Side-chain swaps in an antibody Fv designed against a transposase

Target, a transposase sequence: MRLTDLLQLIDDLNLNTSFYLKIVGKTMPWGKLTLAGEKCLLYPGQKALTKKKIVKLVGKMHGRGIPLIAVVAEKEYPLFGLQIVEGECKAILL

Starting binder, an antibody Fv: VH: EVQLVQSGAEVKKPGSSVKVSCKASGYTFTDYNISWVRQAPGQGLEWMGEIDIEDDFNYYAQKFQGRVTITADESTSTAYMELSSLRSEDTAVYYCARTEGLDSPLDYWGQGTLVTVSS VL: NFMLTQPHSVSESPGKTVTISCTRSSGSIGSRNVQWYQQRPGSAPTTVIYRNNQRPSGVPDRFSGSIDSSSNSASLTISGLKTEDEADYYCQSLDDRYSSLVFGGGTKLTVL

Structure prediction before any mutation:
């Protein structure tokens, strides 16, 4: 999925929604966003990014049609969609 | 007075890693970004990447993605650049520099750190 | 990334005026700020022009910058050349598409 796809999917979410990465069956907080050329790299961390923070970080970027790639244990994983966890103000990238 | 003081010169073997430090003083460390630029002997300036310390957000040049890691420690007002899988063509002077952001000048520079990669 | 092309070297006599060009290969030169750095041998670069045409405090007013959209280039102009102006000069701009800084190849200024 691309960053523009993510922004469209989260448009109606609460600004306090916390974001997670589910990679190889393991759910981890999404802690860091990095821009490297034509890739948007998503790293796990201790504190989940909120929608508010993600929108602020996207404001630092020109191109938004770039692919989202999770990086876990130095391996790159493509991301395919978003699961909203109703009642918990959480969303999971998978 | 704004100062960026870098760690000393290093000699490294191919395939190893180097980590250069950049200690900032004279300003509020989290208010500015730190950019890293290198210069091979007799060559021009080459941008490597930048960290927005306040937002914990990294920019990397595509050429160095996967080999460079730029970090900051707020408690010591120190930025770091680590370059892995060193090759002889990585022999260069490495500079840190302060900026307000990507469309702003690199307004204060460290003294440079010579990294020599030789067999 | 786009390229910024500078002449490899320029020379001029003391008291004269020199202009160093910086030509952008794709996209508009005016889309992002152009910065100019001076580097003397053995020293770190210092900013001499930022935001196309602004001088930092301490930079003499004989340094000026300009943008020319028709040639898709920026220029650094140094009037009243002094021997202390002998240095390497780099232009730099932001490549928005890649969120990356691009430096020109550098110009060696000789004051003869």
């Amino acid at each position: 999925m691309r960053l523009t796809d993510l922004l469209q999917l989260i448009d109606d979410l609460n600004l306090n929604t916390s974001f997670y990465l589910k990679i190889v069956g393991k759910t981890m907080p999404w802690g860091k966003l990095t821009l490297a050329g034509e890739k948007c790299l998503l790293y796990p961390g201790q504190k989940a990014l909120t929608k508010k923070k993600i929108v602020k970080l996207v404001g630092k970027m020109h191109g938004r049609g770039i692919p989202l790639i999770a990086v876990v244990a130095e391996k790159e994983y493509p991301l395919f969609g978003l699961q909203i966890v109703e009642g918990e103000c959480k969303a999971i990238l998978l | 007075e704004v100062q960026l003081v870098q760690s000393g010169a290093e000699v490294k073997k191919p395939g190893s890693s180097v980590k250069v430090s950049c200690k900032a003083s004279g300003y509020t460390f989290t208010d500015y970004n730190i950019s890293w630029v290198r210069q091979a002997p007799g060559q021009g300036l080459e941008w490597m990447g930048e960290i927005d310390i306040e937002d914990d957000f990294n920019y990397y040049a595509q050429k160095f993605q996967g080999r460079v890691t730029i970090t900051a420690d707020e408690s010591t007002s120190t930025a770091y650049m680590e370059l892995s899988s060193l090759r002889s063509e990585d022999t260069a002077v490495y500079y840190c520099a302060r900026t307000e952001g990507l469309d702003s000048p690199l307004d204060y520079w460290g003294q440079g750190t010579l990294v020599t990669v030789s067999s | 990334n786009f390229m910024l092309t500078q002449p490899h070297s320029v020379s001029e006599s003391p008291g004269k005026t020199v202009t160093i060009s910086c030509t952008r290969s794709s996209g508009s030169i005016g889309s992002r700020n152009v910065q100019w750095y001076q580097q003397r041998p053995g020293s770190a670069p210092t900013t001499v022009i930022y935001r196309n045409n602004q001088r930092p405090s301490g930079v003499p007013d004989r340094f000026s910058g300009s943008i020319d959209s028709s040639s898709n280039s920026a220029s650094l102009t140094i009037s009243g050349l002094k021997t202390e102006d002998e240095a390497d000069y780099y232009c730099q701009s932001l490549d928005d598409r890649y969120s990356s800084l691009v430096f020109g190849g550098g110009t060696k200024l000789t004051v003869l």

The site on the target had three parts. A helix presented Lys53, Lys56 and Lys60 around the hydrophobic Leu57. A strand ran from Lys32 to Ala36 and led into a loop at Gly37 and Glu38. Another loop carried Met61, His62 and Gly63. Binder residues are marked HC for the heavy chain or LC for the light chain, and unmarked residues belong to the target. Numbering is sequential along each chain and follows no antibody scheme.

All structures and binding outcomes were computed, not measured. At each step, a script applied swaps to the best design so far, called the reference.

Step 1 made HC D52W + D55Q in CDR-H2. HC Asp52 had formed a salt bridge with Lys60, while HC Asp55 had paired with Lys53, Lys56 and Lys60. Given these swaps, the variant was expected to fall short of the starting design in binding. It could not be placed reliably on the target. Removing negative charge opposite a lysine-rich helix was a plausible cause, and the start remained the reference.

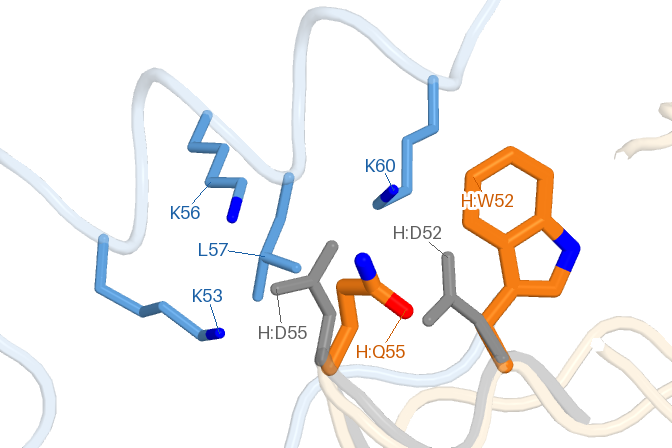
HC D52W + D55Q laid onto the earlier pose, with old side chains gray, new ones orange, and target Lys53, Lys56, Leu57 and Lys60 blue. Dashes in these pictures mark polar contacts in a single prediction; the text follows the consensus of the predictions, so the two can differ.

Step 2 combined HC Y59Q + LC S99N, in CDR-H2 and CDR-L3. Both old residues had rested against Leu35. Predicted binding went up, and this variant became the reference. Both new residues kept the Leu35 contact, and LC Asn99 added hydrogen bonds to the backbone of His62 and Gly63. Elsewhere, HC Glu54 gained a salt bridge to Lys56 and HC Leu102 met His62, while HC Tyr60 lost contact with Ala36. Asparagine's amide probably reached the loop better than serine's short hydroxyl, although neither swap was tested alone.

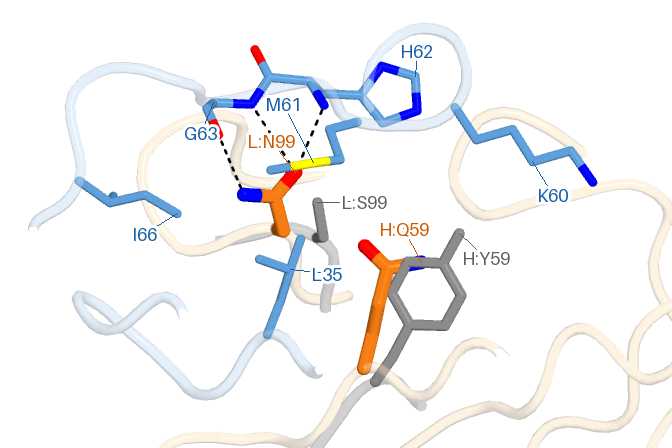
HC Y59Q + LC S99N beside target Leu35, Lys60, His62 and Gly63.

Step 3 tried HC D52G + F57W. HC Asp52 had paired with Lys60, and HC Phe57, also in CDR-H2, had sat among Leu33, Leu35, Leu57 and Met61. After the swaps, the binder was predicted to bind far more loosely. No dependable structure emerged. Glycine gave up the charge and may have loosened the loop, while tryptophan may have been too large for the hydrophobic patch.

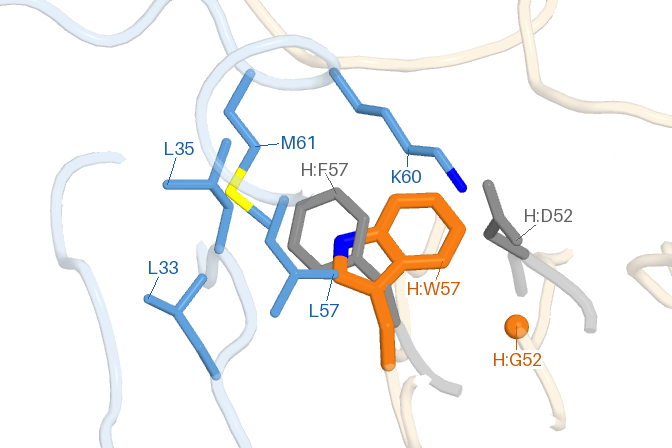
HC D52G + F57W with target Leu33, Leu35, Leu57, Lys60 and Met61.

Step 4 introduced HC D55I + N58D. HC Asp55 had engaged the helix lysines. HC Asn58 had hydrogen-bonded to Lys32, touched Thr34 and paired its backbone with that of Leu35. The result was predicted to be a much poorer binder than the reference, and its contacts were uncertain. A new acid near Lys32 might have seemed useful, but any benefit apparently failed to cover the loss of one facing the helix.

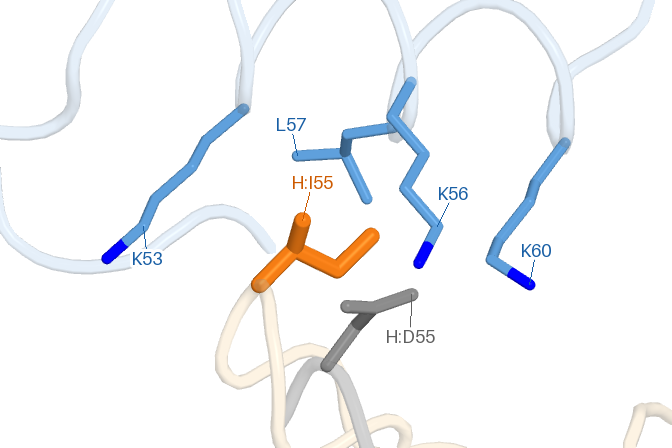
HC D55I facing target Lys53, Lys56, Leu57 and Lys60.

Step 5 made LC Y98F + N99G in CDR-L3. LC Tyr98 had lain over Gly37 and Glu38, and LC Asn99 had held the backbone of His62 and Gly63. In comparison to the reference, the variant showed a large loss of computed affinity. Its position on the target was unresolved. Phenylalanine removed only a hydroxyl, whereas glycine removed a whole hydrogen-bonding side chain and so seemed the likelier cause.

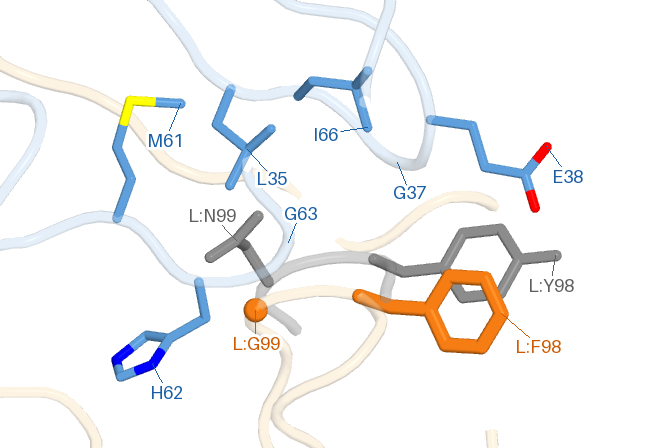
LC Y98F + N99G near target Leu35, Gly37, Glu38, His62 and Gly63.

Step 6 tested HC D52Q + N58Y. The aspartate had bridged to Lys60, and the asparagine had contacted Lys32, Thr34 and Leu35. So altered, the binder was expected to bind the target much less readily. The model gave no trustworthy arrangement. Glutamine could offer hydrogen bonds but no ion pair, and a tyrosine ring may have crowded the strand.

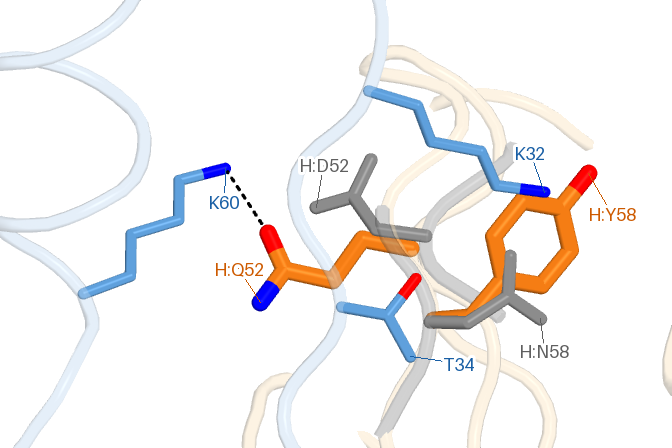
HC D52Q + N58Y with target Lys32, Thr34 and Lys60.

Step 7 paired HC F57W + LC L94K. HC Phe57 had occupied the hydrophobic patch between strand and helix, and LC Leu94 in CDR-L3 had leaned on His62. Given these swaps, the variant was expected to fall far short of the reference in binding. New contacts could not be assigned. Tryptophan's second poor showing suggested a size limit, though placing a charged lysine against His62 could also have been costly.

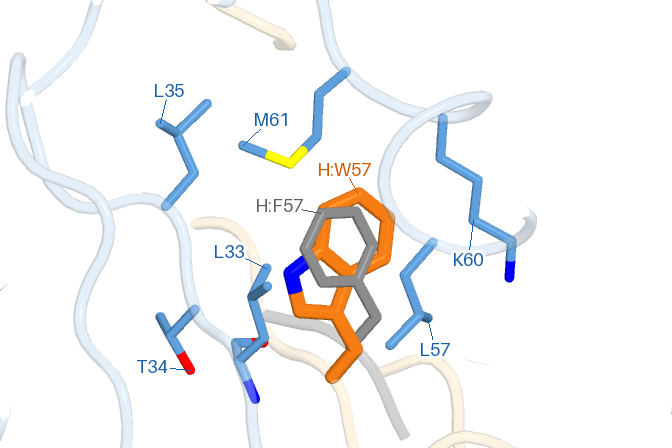
HC F57W among target Leu33, Leu35, Leu57 and Met61.

Step 8 made HC F57T + LC N99Q. Both old residues had touched Leu35, the phenylalanine within the hydrophobic patch and the asparagine while bonding to the His62 loop. Modelled binding went sharply down against the reference, with no clear docking geometry. Threonine may have been too small and polar for the patch. Glutamine kept the amide, but its extra carbon may have put that group out of register with the loop.

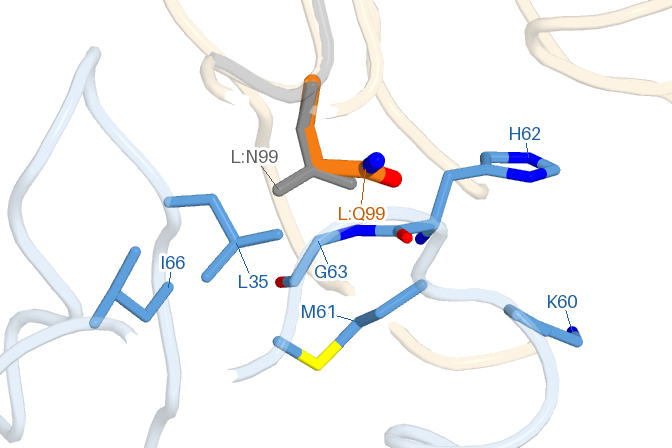
LC N99Q laid onto the earlier pose, near target Leu35, Met61, His62 and Gly63.

Step 9 introduced HC F57P + LC L94Y, replacing the ring that met Leu33, Leu35, Leu57 and Met61 and the leucine beside His62. After these swaps, the binder was predicted to hold the target much more weakly. The complex was too uncertain to interpret. Proline, with its constrained backbone, may have distorted CDR-H2 next to where it paired with the target strand, and tyrosine may have needed more room than was available.

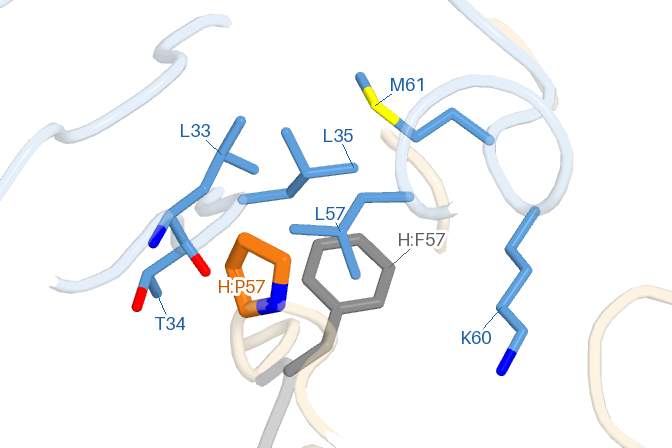
HC F57P laid onto the earlier pose, with target Leu33, Leu35, Leu57 and Met61.

Step 10 tried HC F57L + N58L. HC Phe57 had covered the hydrophobic patch, and HC Asn58 had hydrogen-bonded to Lys32 while lying along the strand. The variant was predicted to be a better binder than the reference and replaced it. HC Leu57 only grazed target Leu33, Leu57, Lys60 and Met61. HC Leu58 lost the hydrogen bond to Lys32 but still lay against Lys32 and Thr34 and kept the backbone pairing with Leu35. HC Glu54 gained a salt bridge to Lys60 and HC Tyr60 regained Ala36, while some packing at Gly37 and His62 was lost. The local contacts did not explain the gain; perhaps the leucines let the whole loop settle more favorably.

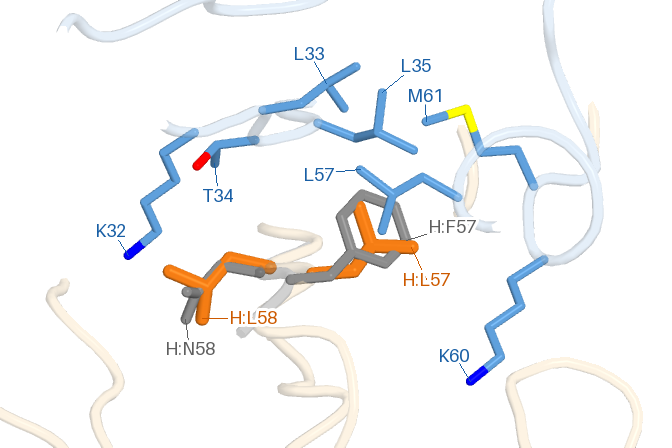
HC F57L + N58L with target Lys32, Leu33, Thr34, Leu35, Leu57 and Met61.

Step 11 combined HC D52Q + LC R32S. HC Asp52 had still been paired with Lys60, and LC Arg32 in CDR-L1 had hydrogen-bonded to His62. Compared with the new reference, the variant showed a large drop in predicted affinity. It had no well-defined placement. Every replacement of HC Asp52 so far had fared poorly, which suggested that its charge mattered, though each came with a second swap. Here serine was probably also too short to reach His62.

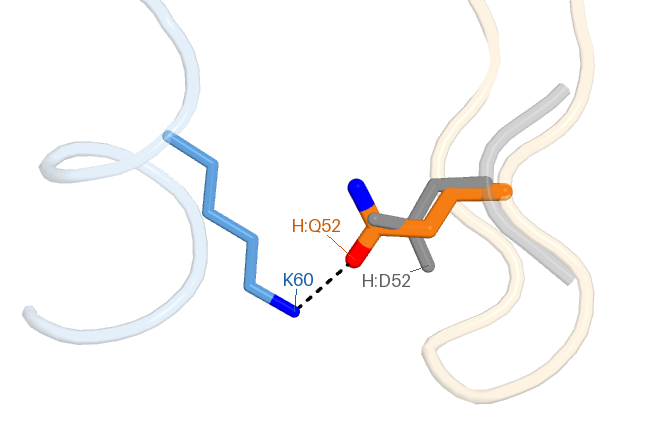
HC D52Q opposite target Lys60.

Step 12 made HC D103N + LC R32Q. HC Asp103 in CDR-H3 had only brushed His62, the hydrogen-bond partner of LC Arg32. Carrying these swaps, the binder was expected to engage the target far less readily. No reliable contacts could be read. Losing the arginine was the more direct explanation, but the aspartate might have helped organize the binder's own loops.

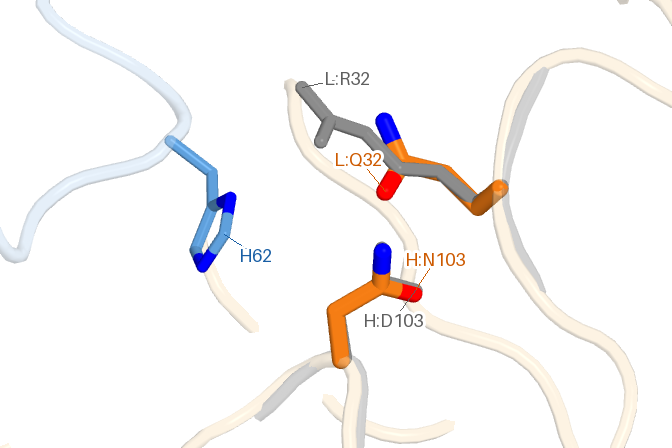
HC D103N + LC R32Q laid onto the earlier pose, around target His62.

Step 13 tested HC Q59Y + LC Y98T, the first swap restoring the starting residue. HC Gln59 had touched Leu35, and LC Tyr98 had covered Gly37 and Glu38. Given this pair, the variant was expected to surpass the reference in binding, and it was carried forward. HC Tyr59 kept Leu35 and hydrogen-bonded to the Lys60 backbone, a bond absent at the start. LC Thr98 touched only Gly37, while LC Arg97 now lay against Glu38. HC Leu57 also settled onto target Leu57, and LC Arg32 onto His62. Tyrosine's reach, or room freed by the smaller threonine, could have accounted for the gain.

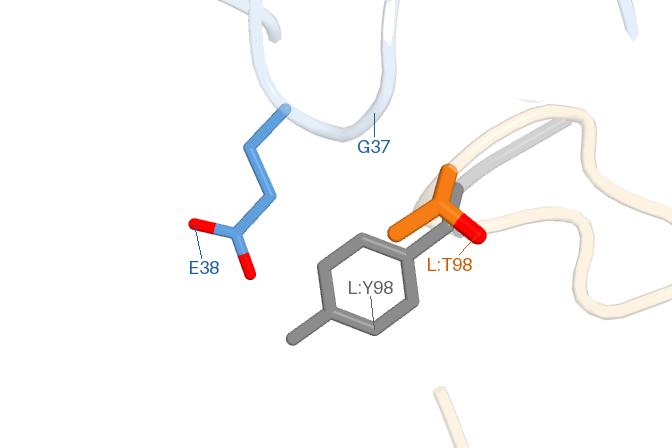
LC Y98T beside target Gly37 and Glu38.

Step 14 introduced HC D55L + LC D96G. HC Asp55 had bridged to the helix lysines, and LC Asp96 in CDR-L3 had touched His62 and made a backbone hydrogen bond with Gly63. Computed binding went down relative to the reference. HC Leu55 still lay against Lys56, Leu57 and Lys60 but made no salt bridges, and HC Glu54 lost its bridge to Lys60. LC Gly96 kept the backbone bond and lost His62. Nonpolar contact therefore seemed a poor substitute for charge at the helix, though the glycine may have shared the cost.

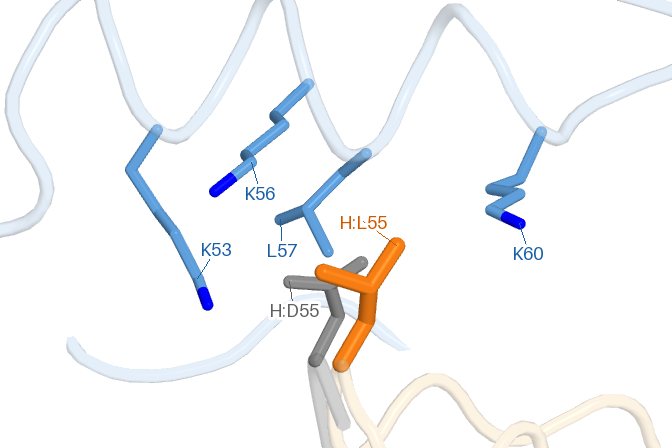
HC D55L facing target Lys53, Lys56, Leu57 and Lys60.

Step 15 made LC T98Y + N99S, returning both positions to their starting residues. LC Thr98 had touched Gly37, and LC Asn99 had contacted Leu35 and the backbone of His62 and Gly63. After the swaps, the binder was predicted to bind far more loosely. LC Tyr98 again covered Gly37 and Glu38, but LC Arg97 lost both its packing and its salt bridge with Glu38. LC Ser99 merely skimmed Leu35, His62 and Gly63. A new hydrogen bond from LC Asp96 to His62 apparently could not offset these losses.

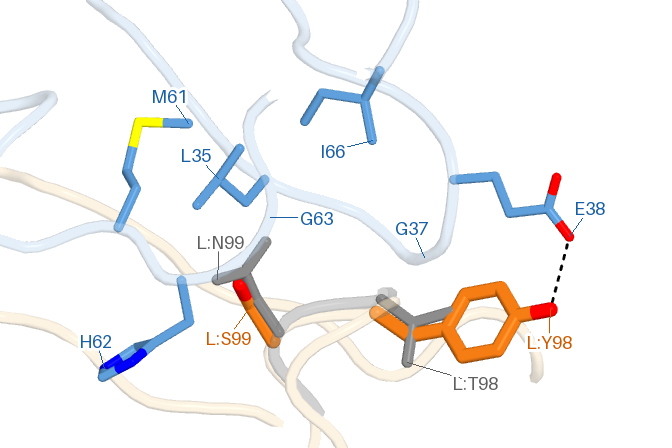
LC T98Y + N99S with target Leu35, Gly37, Glu38, His62 and Gly63.

Step 16 paired HC L102K + LC N99G. HC Leu102 in CDR-H3 had rested on His62, and LC Asn99 had bonded to the backbone of the same loop. The variant was modelled as a much poorer binder than the reference, with no settled position on the target. Both swaps plausibly weakened the hold on this loop, one by putting charge at a nonpolar contact and the other by deleting the amide.

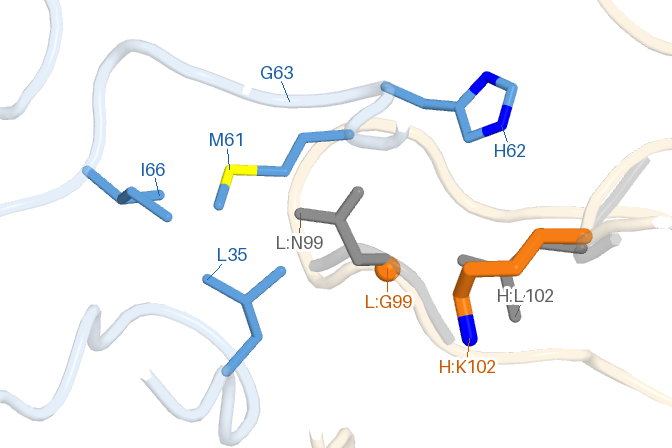
HC L102K + LC N99G laid onto the earlier pose, near target Leu35, His62 and Gly63.

Step 17 tried LC R97Y + N99Y. LC Arg97 had formed a salt bridge with Glu38, and LC Asn99 had hydrogen-bonded to His62 and Gly63. In comparison to the reference, the variant showed a large loss of predicted affinity. LC Tyr97 touched Glu38 and Arg64, with a backbone hydrogen bond to the latter. LC Tyr99 lay against Leu35 and Met61 and bonded to the Met61 backbone. Meanwhile, the HC acids lost some contacts with Lys60. The rings found new partners, but these were probably worth less than the polar interactions they displaced.

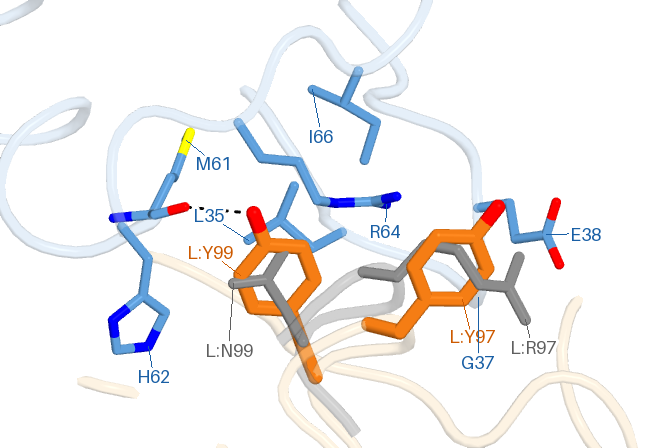
LC R97Y + N99Y with target Leu35, Glu38, Met61, His62 and Arg64.

The best design overall came from step 13 and was predicted to bind far better than the start. It carried HC F57L + N58L and LC Y98T + S99N, with HC position 59 back at tyrosine. Its interface was modelled with moderate confidence.

Best design: VH: EVQLVQSGAEVKKPGSSVKVSCKASGYTFTDYNISWVRQAPGQGLEWMGEIDIEDDLLYYAQKFQGRVTITADESTSTAYMELSSLRSEDTAVYYCARTEGLDSPLDYWGQGTLVTVSS VL: NFMLTQPHSVSESPGKTVTISCTRSSGSIGSRNVQWYQQRPGSAPTTVIYRNNQRPSGVPDRFSGSIDSSSNSASLTISGLKTEDEADYYCQSLDDRTNSLVFGGGTKLTVL

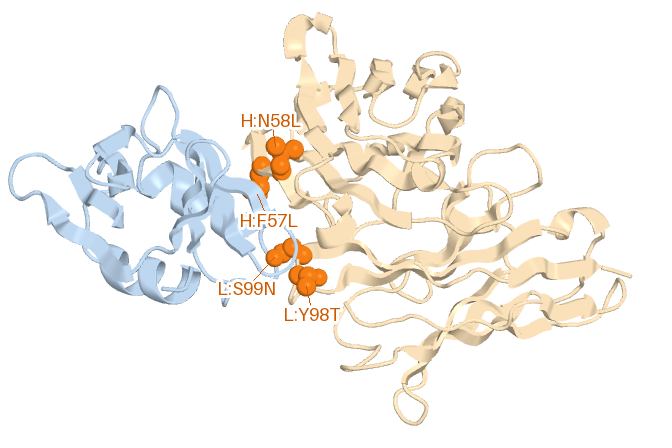
The whole final complex, with the target pale blue, the binder pale orange and side chains that differ from the start as orange spheres.

Because swaps always came in pairs, the preferences of single positions remained inferences. At the helix, the predictions favored an acidic CDR-H2, with HC Asp52, Glu54 and Asp55 facing the lysines. Along the strand, they favored backbone pairing through HC Leu58 and the framework residue HC Tyr60, beside a medium-sized hydrophobic side chain such as leucine at HC 57. HC 59 accepted glutamine or tyrosine. At the target's loops, they favored asparagine at LC 99 for the backbone of His62 and Gly63, arginine at LC 97 for Glu38 with a small threonine next to it, and HC Leu102, LC Arg32, LC Leu94 and LC Asp96 around His62. They argued against neutralizing HC 52 or 55, putting tryptophan, threonine or proline at HC 57, replacing the leucines beside His62 with lysine, and making LC 99 either shorter or bulkier than asparagine.